Mutating a nanobody against 5-carboxymethyl-2-hydroxymuconate isomerase

The target is 5-carboxymethyl-2-hydroxymuconate isomerase from Pseudomonadota: MPHLIIEYSGNLTDFDTSGALKALNQAVAASGQVADTLDIKARAVRQDTYFVGEPGEDQTRHGFVHVTLLLLAGRTPQAKLAISQSLMEVLQTLHYPPSLRVQFSVELRDMERETYGKAFRPASA

The starting nanobody, numbered sequentially rather than by an antibody scheme, is: EVQLVESGGGLVEAGGSLRLSCVASGLTLRTAGMAWFRQVPGQEREFVSHIGLALGLTYYADSVKGRFTISRDNAKNAMYLQMNELKPDDTAVYYCAAMELYLGELTSPESYDFWGQGTQVTVSS

Modelled complex:
């Protein structure tokens, strides 16, 4: 039941969130670690309030993209590392404003199986 | 321990082509990517190209885009750099490098944990 969350600094004004979400979902699907790829749900959240580094750092020169992938627990560390490296490769290929030094990060987190709920409602049309 | 051995350097006329090879041993799942750097005596190592080991996505320095192609052969644990349309400015010692985990910038030599001994490329005018 993957949940993928992109959090990015608001100064990435031309950031192609739709393209990023598609490419990152494709990487998660290609991992072979998700039985039903329709379970991969991704979203992007612009950070309108953010700060990079210490006071005095020129905020007009810095941006960031942080990807969190939430997975049900039980995958091996090796499988999770392969997913993380794949997502990092995708982030390296995206377009960013050339005036910014953009930091990328990926974090995988395990969700508790015993407390996770999931269901669906069939479409009625 | 990761060990890297470059080969394929030599003397070539401007406009010519060379293919560099890097044979790797001791690669693990922690190895995130491999790269080519080059160095002219008295200068810092300059980034040439990177390939990710999870998806095979590539990244190039602007000075080599369209002329150089990085690739890999997983069966042989080898990475290649196809260099076309060579210029005298491409004259350098070329190094193969490997990065464990994505914990730094792809273009920075400091991000790479293992290095080969280098192979000389000389482009005559």
């Amino acid at each position: 039941m993957p949940h993928l969350i992109i959090e990015y600094s608001g100064n990435l004004t031309d950031f192609d969130t739709s393209g990023a979400l598609k490419a990152l979902n494709q990487a998660v699907a290609a991992s072979g670690q998700v039985a039903d790829t329709l379970d991969i749900k991704a979203r992007a959240v612009r950070q309108d309030t953010y700060f990079v580094g210490e006071p005095g750092e020129d905020q007009t020169r810095h941006g960031f993209v942080h990807v969190t992938l939430l997975l049900l627990a039980g995958r091996t560390p090796q499988a999770k590392l392969a997913i993380s490296q794949s997502l990092m490769e995708v982030l390296q290929t995206l377009h960013y404003p050339p005036s910014l030094r953009v930091q990328f990060s990926v974090e995988l987190r395990d969700m508790e199986r015993e407390t996770y709920g999931k269901a669906f409602r069939p479409a009625s049309a | 321990e990761v060990q890297l051995v470059e080969s394929g350097g030599g003397l070539v006329e401007a406009g010519g082509s060379l293919r560099l090879s890097c044979v790797a041993s001791g690669l693990t799942l922690r190895t995130a990517g491999m790269a080519w750097f080059r160095q002219v005596p008295g200068q810092e190592r300059e980034f040439v190209s990177h390939i990710g080991l999870a998806l095979g996505l590539t990244y190039y320095a602007d000075s080599v885009k369209g002329r150089f192609t990085i690739s890999r052969d997983n069966a042989k644990n080898a990475m290649y750099l196809q260099m076309n349309e060579l210029k005298p400015d491409d004259t350098a010692v070329y190094y193969c490098a490997a990065m464990e985990l994505y914990l730094g910038e792809l273009t920075s030599p400091e991000s790479y944990d293992f290095w080969g001994q280098g192979t000389q490329v000389t482009v005559s005018s």

All structures and all gains or losses in binding described here are computed, and none has been checked by experiment.

The first design carries L101Y in the binder's CDR3 loop, where Leu101 rests against target Leu81. Predicted affinity falls. Tyrosine still reaches Leu81 but finds no new partner, and binder Ala32 loses its packing against target Gln85. The larger, more polar ring may shift the binder without offering anything in return. The starting nanobody remains the parent sequence, the best so far and the basis for the next design.

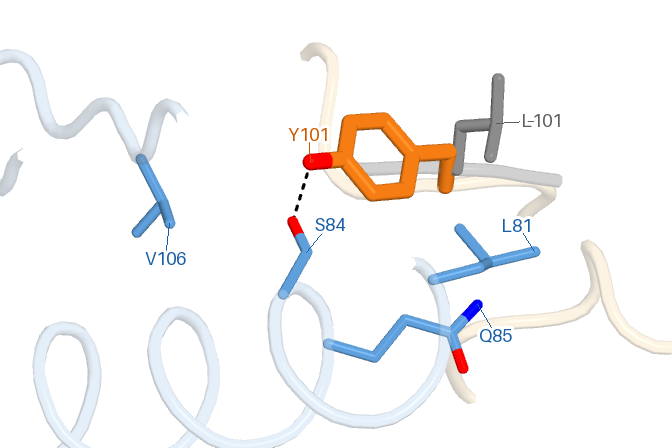
L101Y is shown with target Leu81, Ser84, Gln85 and Val106, with the old side chain in gray, the new one in orange and target residues in blue. These views use one predicted model apiece and draw its polar contacts as dashes; only those that persist from model to model count as bonds in the text.

The next design is A54Y/L106I. In CDR2, Ala54 lies against target Gln85 and Ser86 and makes a backbone hydrogen bond to Glu89, while in CDR3, Leu106 touches target Gln92. The pair is predicted to strengthen binding, and both mutations enter the parent sequence. Tyr54 keeps the alanine's contacts and extends to target Ala82, and Ile106 adds a backbone hydrogen bond to Gln92.

Elsewhere, binder Tyr59 now meets target Thr93, and target Gln85 gains packing from binder Leu101 and a backbone hydrogen bond from binder Tyr102. Binder Leu29, Ala32 and Leu53 give up their interactions with target Gln78, Gln85 and Glu89, respectively. A broad ring covering more helical surface could explain the gain, as could a better seated CDR3, so neither mutation can be credited alone.

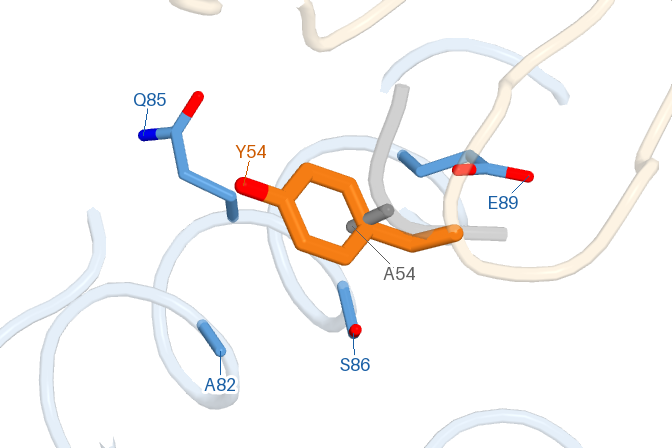
A54Y is shown with target Ala82, Gln85, Ser86 and Glu89.

L57F changes a CDR2 leucine that nestles against target Glu89, Val90 and Thr93 and hydrogen-bonds to Glu89 through its backbone. Predicted affinity falls sharply. The variant cannot be placed reliably on the target, so its contacts are unknown. Phenylalanine is also hydrophobic, but its rigid ring may be too bulky for this spot.

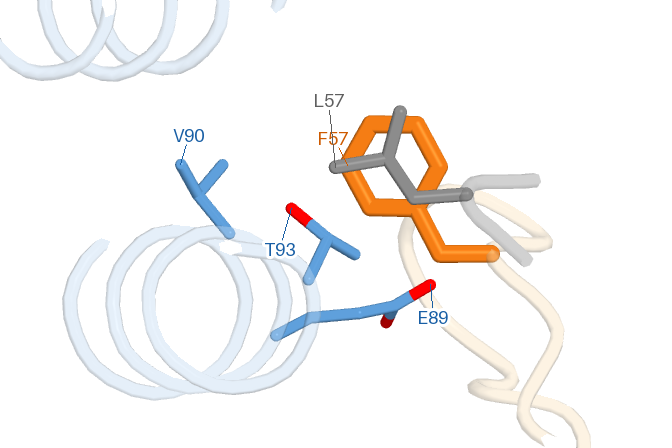
L57F is shown with target Glu89, Val90 and Thr93.

L57I offers the same three target residues an isomer of leucine. Predicted binding is greatly reduced. Ile57 retains the leucine's partners, while binder Ile106 loses its hydrogen bond to target Gln92 and binder Leu29 regains target Gln78. These changes hardly explain so large a loss, though branching closer to the backbone may spoil the detailed fit.

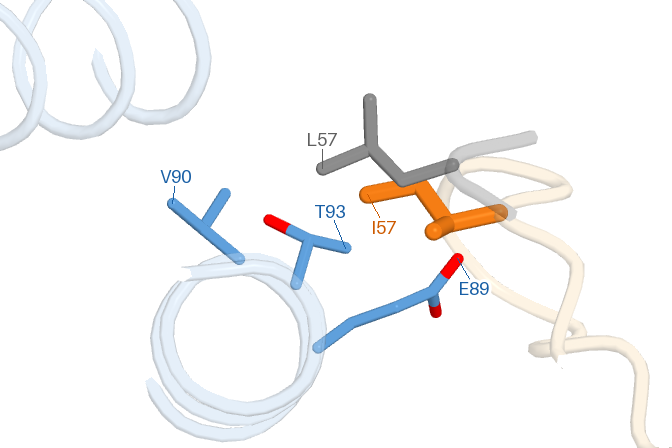
L57I appears beside target Glu89, Val90 and Thr93.

In CDR3, Y102S replaces a tyrosine that lies across target Gln85, Met88 and Glu89 and forms a backbone hydrogen bond with Gln85. The mutation is predicted to weaken binding. Serine only grazes Gln85, binder Leu101 loses its packing on that residue, and binder Tyr54 loses its hydrogen bond to target Glu89. The ring probably both covers target surface and steadies neighboring contacts.

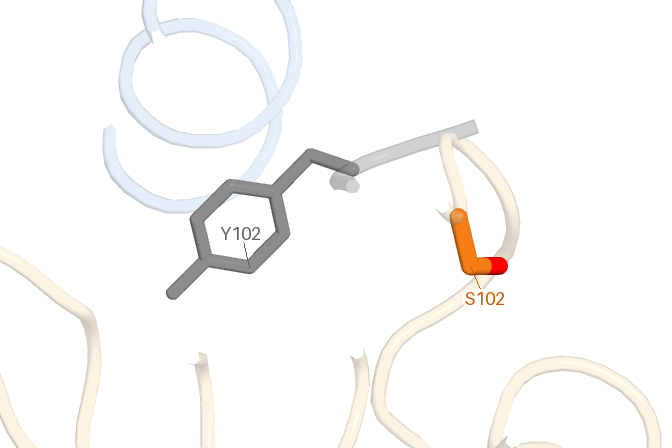
Y102S is shown with the old binder laid onto the new pose and no target residue near enough to draw.

L57V shortens the binder side chain that sits against target Glu89, Val90 and Thr93. Predicted affinity falls steeply. Valine keeps Glu89 and Thr93 but no longer reaches Val90. Binder Tyr59 also leaves Thr93, and binder Gly104 and Ile106 lose their backbone hydrogen bonds to target Gln92. Leucine's reach appears to matter, although the isoleucine result suggests that reach is insufficient without the matching shape.

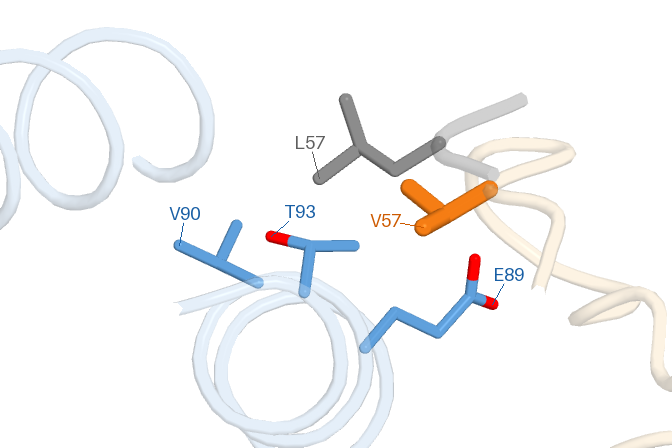
L57V is drawn with target Glu89, Val90 and Thr93.

G52S/L57G adds a side chain at CDR2 Gly52, which only brushes target Glu89, and removes the leucine side chain that meets target Glu89, Val90 and Thr93. Together they are predicted to weaken binding greatly, and no dependable model of the complex emerges. Lost hydrophobic packing, a more flexible loop and crowding at position 52 are all plausible causes.

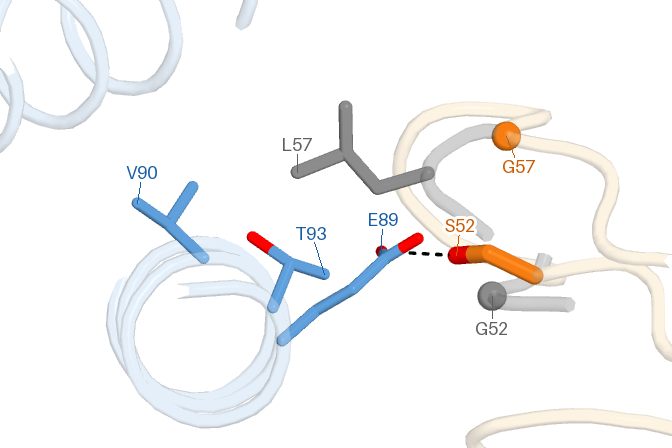
G52S/L57G is shown with target Glu89, Val90 and Thr93.

Y102H puts a smaller ring in place of the binder tyrosine spanning target Gln85, Met88 and Glu89. Predicted binding is reduced. Histidine keeps the backbone hydrogen bond to Gln85, but its packing shifts to target Met88, Glu89 and Gln92. Binder Tyr59 loses target Thr93, and binder Ile106 loses its hydrogen bond to Gln92. The more polar imidazole seems only a partial substitute for tyrosine's broad face.

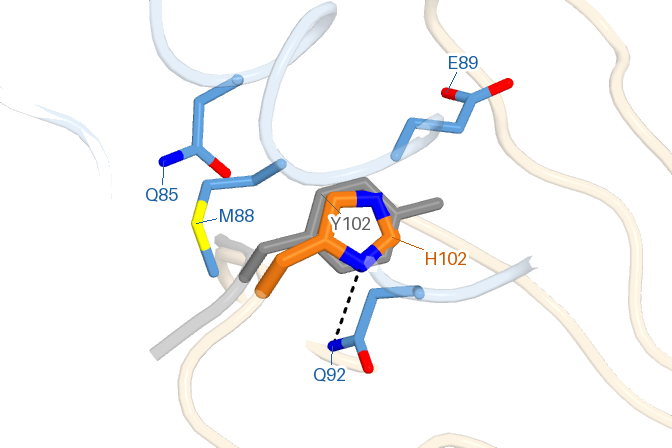
Y102H is shown with target Gln85, Met88, Glu89 and Gln92.

Y102Q exchanges the same tyrosine, over the same target patch, for a flexible amide. Here predicted affinity falls by a wide margin. Glutamine packs only against target Met88, while binder Ile106 loses its hydrogen bond to target Gln92 and binder Leu29 regains target Gln78. Holding a polar amide against methionine may be costly, but the contacts do not establish why glutamine fares worse than serine.

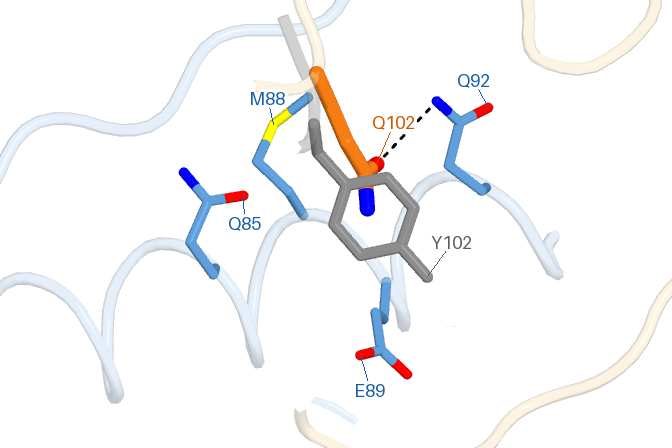
Y102Q appears with target Gln85, Met88, Glu89 and Gln92.

T58I alters a CDR2 threonine that has only glancing contact with target Thr93. This design is predicted to weaken binding. Isoleucine makes no persistent contact with the target, and the interface offers no clear explanation. An effect on the loop that holds binder Leu57 and Tyr59 is possible.

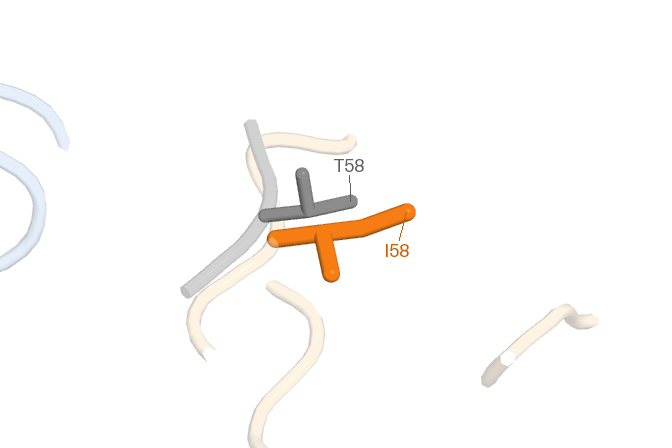
T58I is shown with no target residue close enough to draw.

G52D/Y59R introduces opposite charges into CDR2, where Gly52 lies at the fringe of target Glu89 and Tyr59 leans on target Thr93. Predicted binding is much reduced, and the binder's position becomes uncertain. Aspartate may be repelled by Glu89, and arginine may not reproduce the ring's packing, but the two effects cannot be separated.

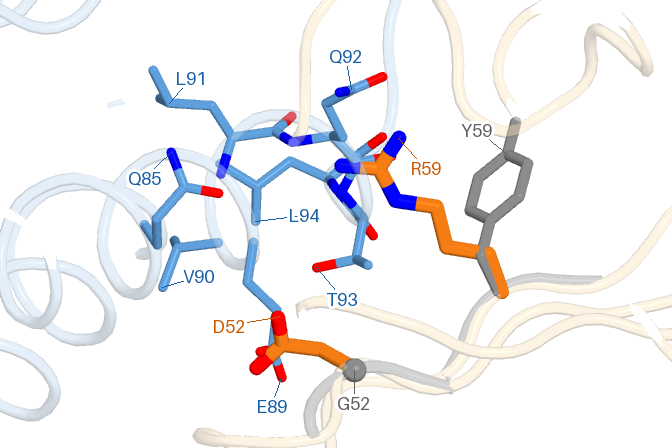
G52D/Y59R is laid onto the earlier design's pose, with target residues including Gln85, Glu89, Gln92 and Thr93.

L57F/G104D changes both the leucine at target Glu89, Val90 and Thr93 and a CDR3 glycine that has a backbone hydrogen bond to target Gln92. Predicted affinity falls far below that of the parent sequence, with no trustworthy bound arrangement. Since L57F alone behaves this way, the result shows only that G104D does not rescue it.

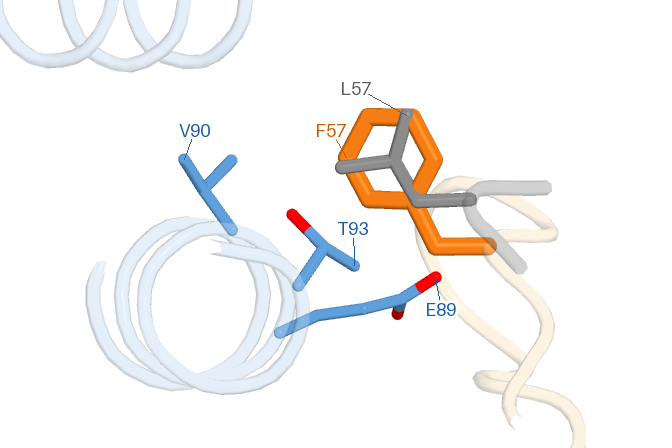
The L57F mutation of this pair is shown with target Glu89, Val90 and Thr93.

L57H brings an imidazole to the leucine's place against target Glu89, Val90 and Thr93. It is predicted to weaken binding severely, and the modelled complex is too uncertain to yield contacts. A flat, polar ring presumably matches neither the shape nor the hydrophobicity of leucine.

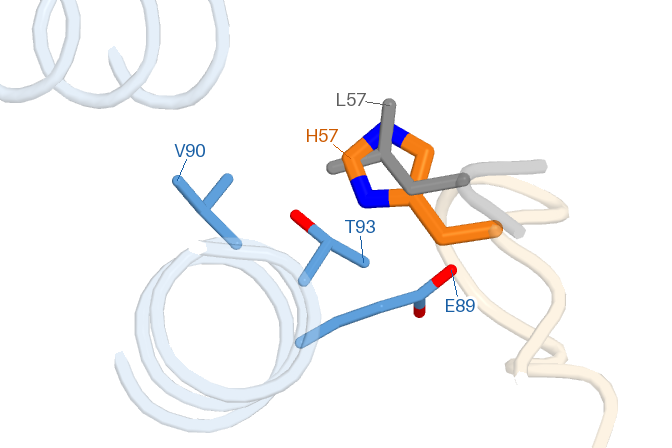
L57H is shown beside target Glu89, Val90 and Thr93.

G52T/Y102H combines a mutation at the glycine bordering target Glu89 with one at the tyrosine covering target Gln85, Met88 and Glu89. Predicted binding is strongly reduced, and the binder finds no well-defined position. Y102H alone costs less, so threonine appears to add harm, at least in this combination. Position 52 may have little room for a side chain, which would fit the serine and aspartate designs too.

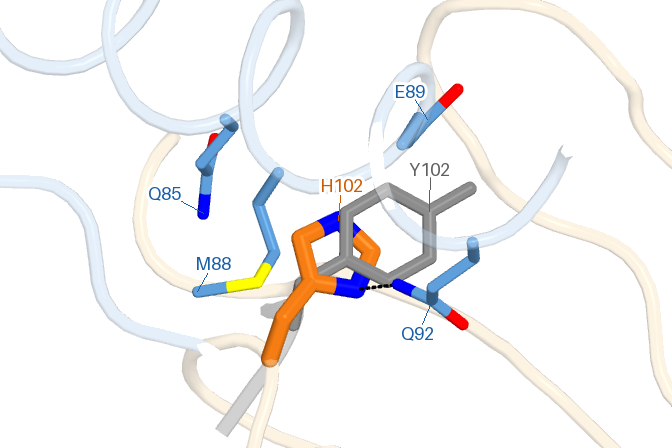
The Y102H mutation of this pair is shown with target Gln85, Met88, Glu89 and Gln92.

A32L/L55W enlarges two binder residues. Ala32 in CDR1 skims target Gln85 and Glu89, while Leu55 in CDR2 contacts target Ala27, Ser86 and Glu89 and makes a backbone hydrogen bond to Glu89. Predicted affinity falls heavily. No reliable complex is available to inspect, and either larger side chain could be holding the surfaces apart.

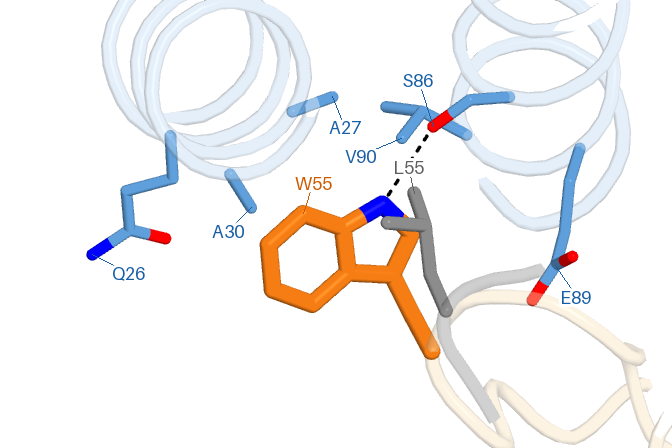
L55W is shown with target Gln26, Ala27, Ala30, Ser86, Glu89 and Val90.

G56A/Y59G changes a CDR2 glycine whose backbone bonds to target Glu89, along with the tyrosine resting on target Thr93. The combination is predicted to weaken binding greatly. Ala56 preserves the hydrogen bond, but Gly59 has no stable contact. Binder Leu101 and Tyr102 stop packing against target Gln85, and binder Ile106 loses its hydrogen bond to target Gln92. New contacts from binder Leu29 to target Gln78 and from Tyr102 to Gln92 do not compensate. Either the missing ring or strain at position 56 could have shifted the binder.

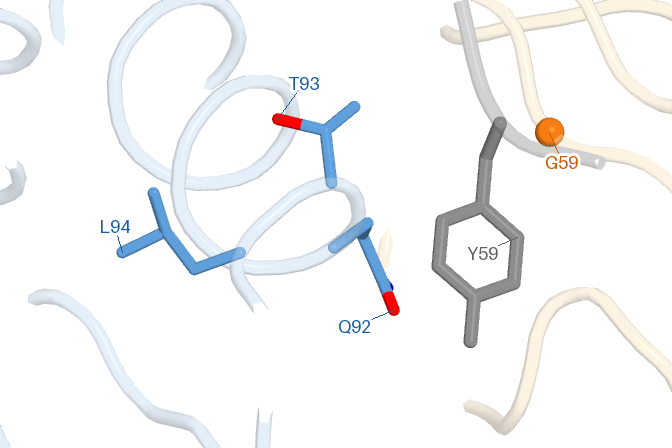
Y59G is shown with target Gln92, Thr93 and Leu94.

E105S replaces a CDR3 glutamate that forms a salt bridge with target Arg101. Predicted affinity rises, and the mutation joins the parent sequence. The salt bridge is gone and serine makes only faint contact with target Gln92, so the contacts do not account for the gain. One possibility is that the ion pair does not repay the cost of partly desolvating and immobilizing the glutamate.

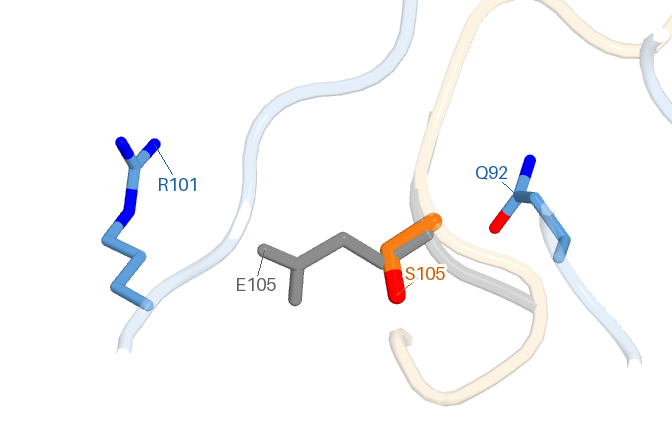
E105S is shown with target Gln92 and Arg101.

The best design overall is A54Y/E105S/L106I. Its predicted binding is greatly improved over that of the starting nanobody, and its interface is modelled with moderate confidence. Its sequence is: EVQLVESGGGLVEAGGSLRLSCVASGLTLRTAGMAWFRQVPGQEREFVSHIGLYLGLTYYADSVKGRFTISRDNAKNAMYLQMNELKPDDTAVYYCAAMELYLGSITSPESYDFWGQGTQVTVSS

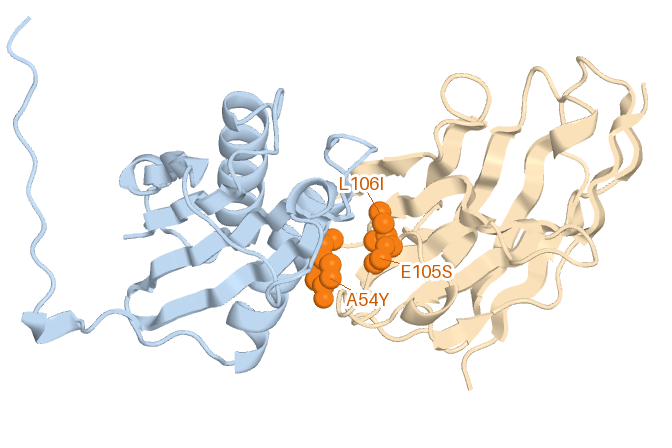
The whole final complex is shown with the target in pale blue, the binder in pale orange and the side chains that differ from the start as orange spheres.

The predictions favor a binder that lays CDR2 and CDR3 along the target's helical surface from Leu81 to Thr93. Backbone hydrogen bonds link binder residues 54 to 57 with target Glu89, binder Tyr102 with target Gln85, and binder Gly104 and Ile106 with target Gln92. Around these bonds, the clearest preferences in the binder are for leucine at 57, against target Val90 and Thr93, and for tyrosine's broad ring at 102, over target Gln85, Met88 and Glu89. Tyrosine at 54 and isoleucine at 106 are favored as a pair, and a small, neutral serine is preferred to glutamate at 105 despite the lost salt bridge.

The predictions disfavor rings, shorter side chains or altered branching at binder position 57, smaller polar residues at 102, tyrosine in place of leucine at 101, and isoleucine in place of threonine at 58. They also support keeping binder Gly52 and, more tentatively, Ala32, Leu55, Gly56 and Tyr59, although the evidence at these positions comes only from paired mutations.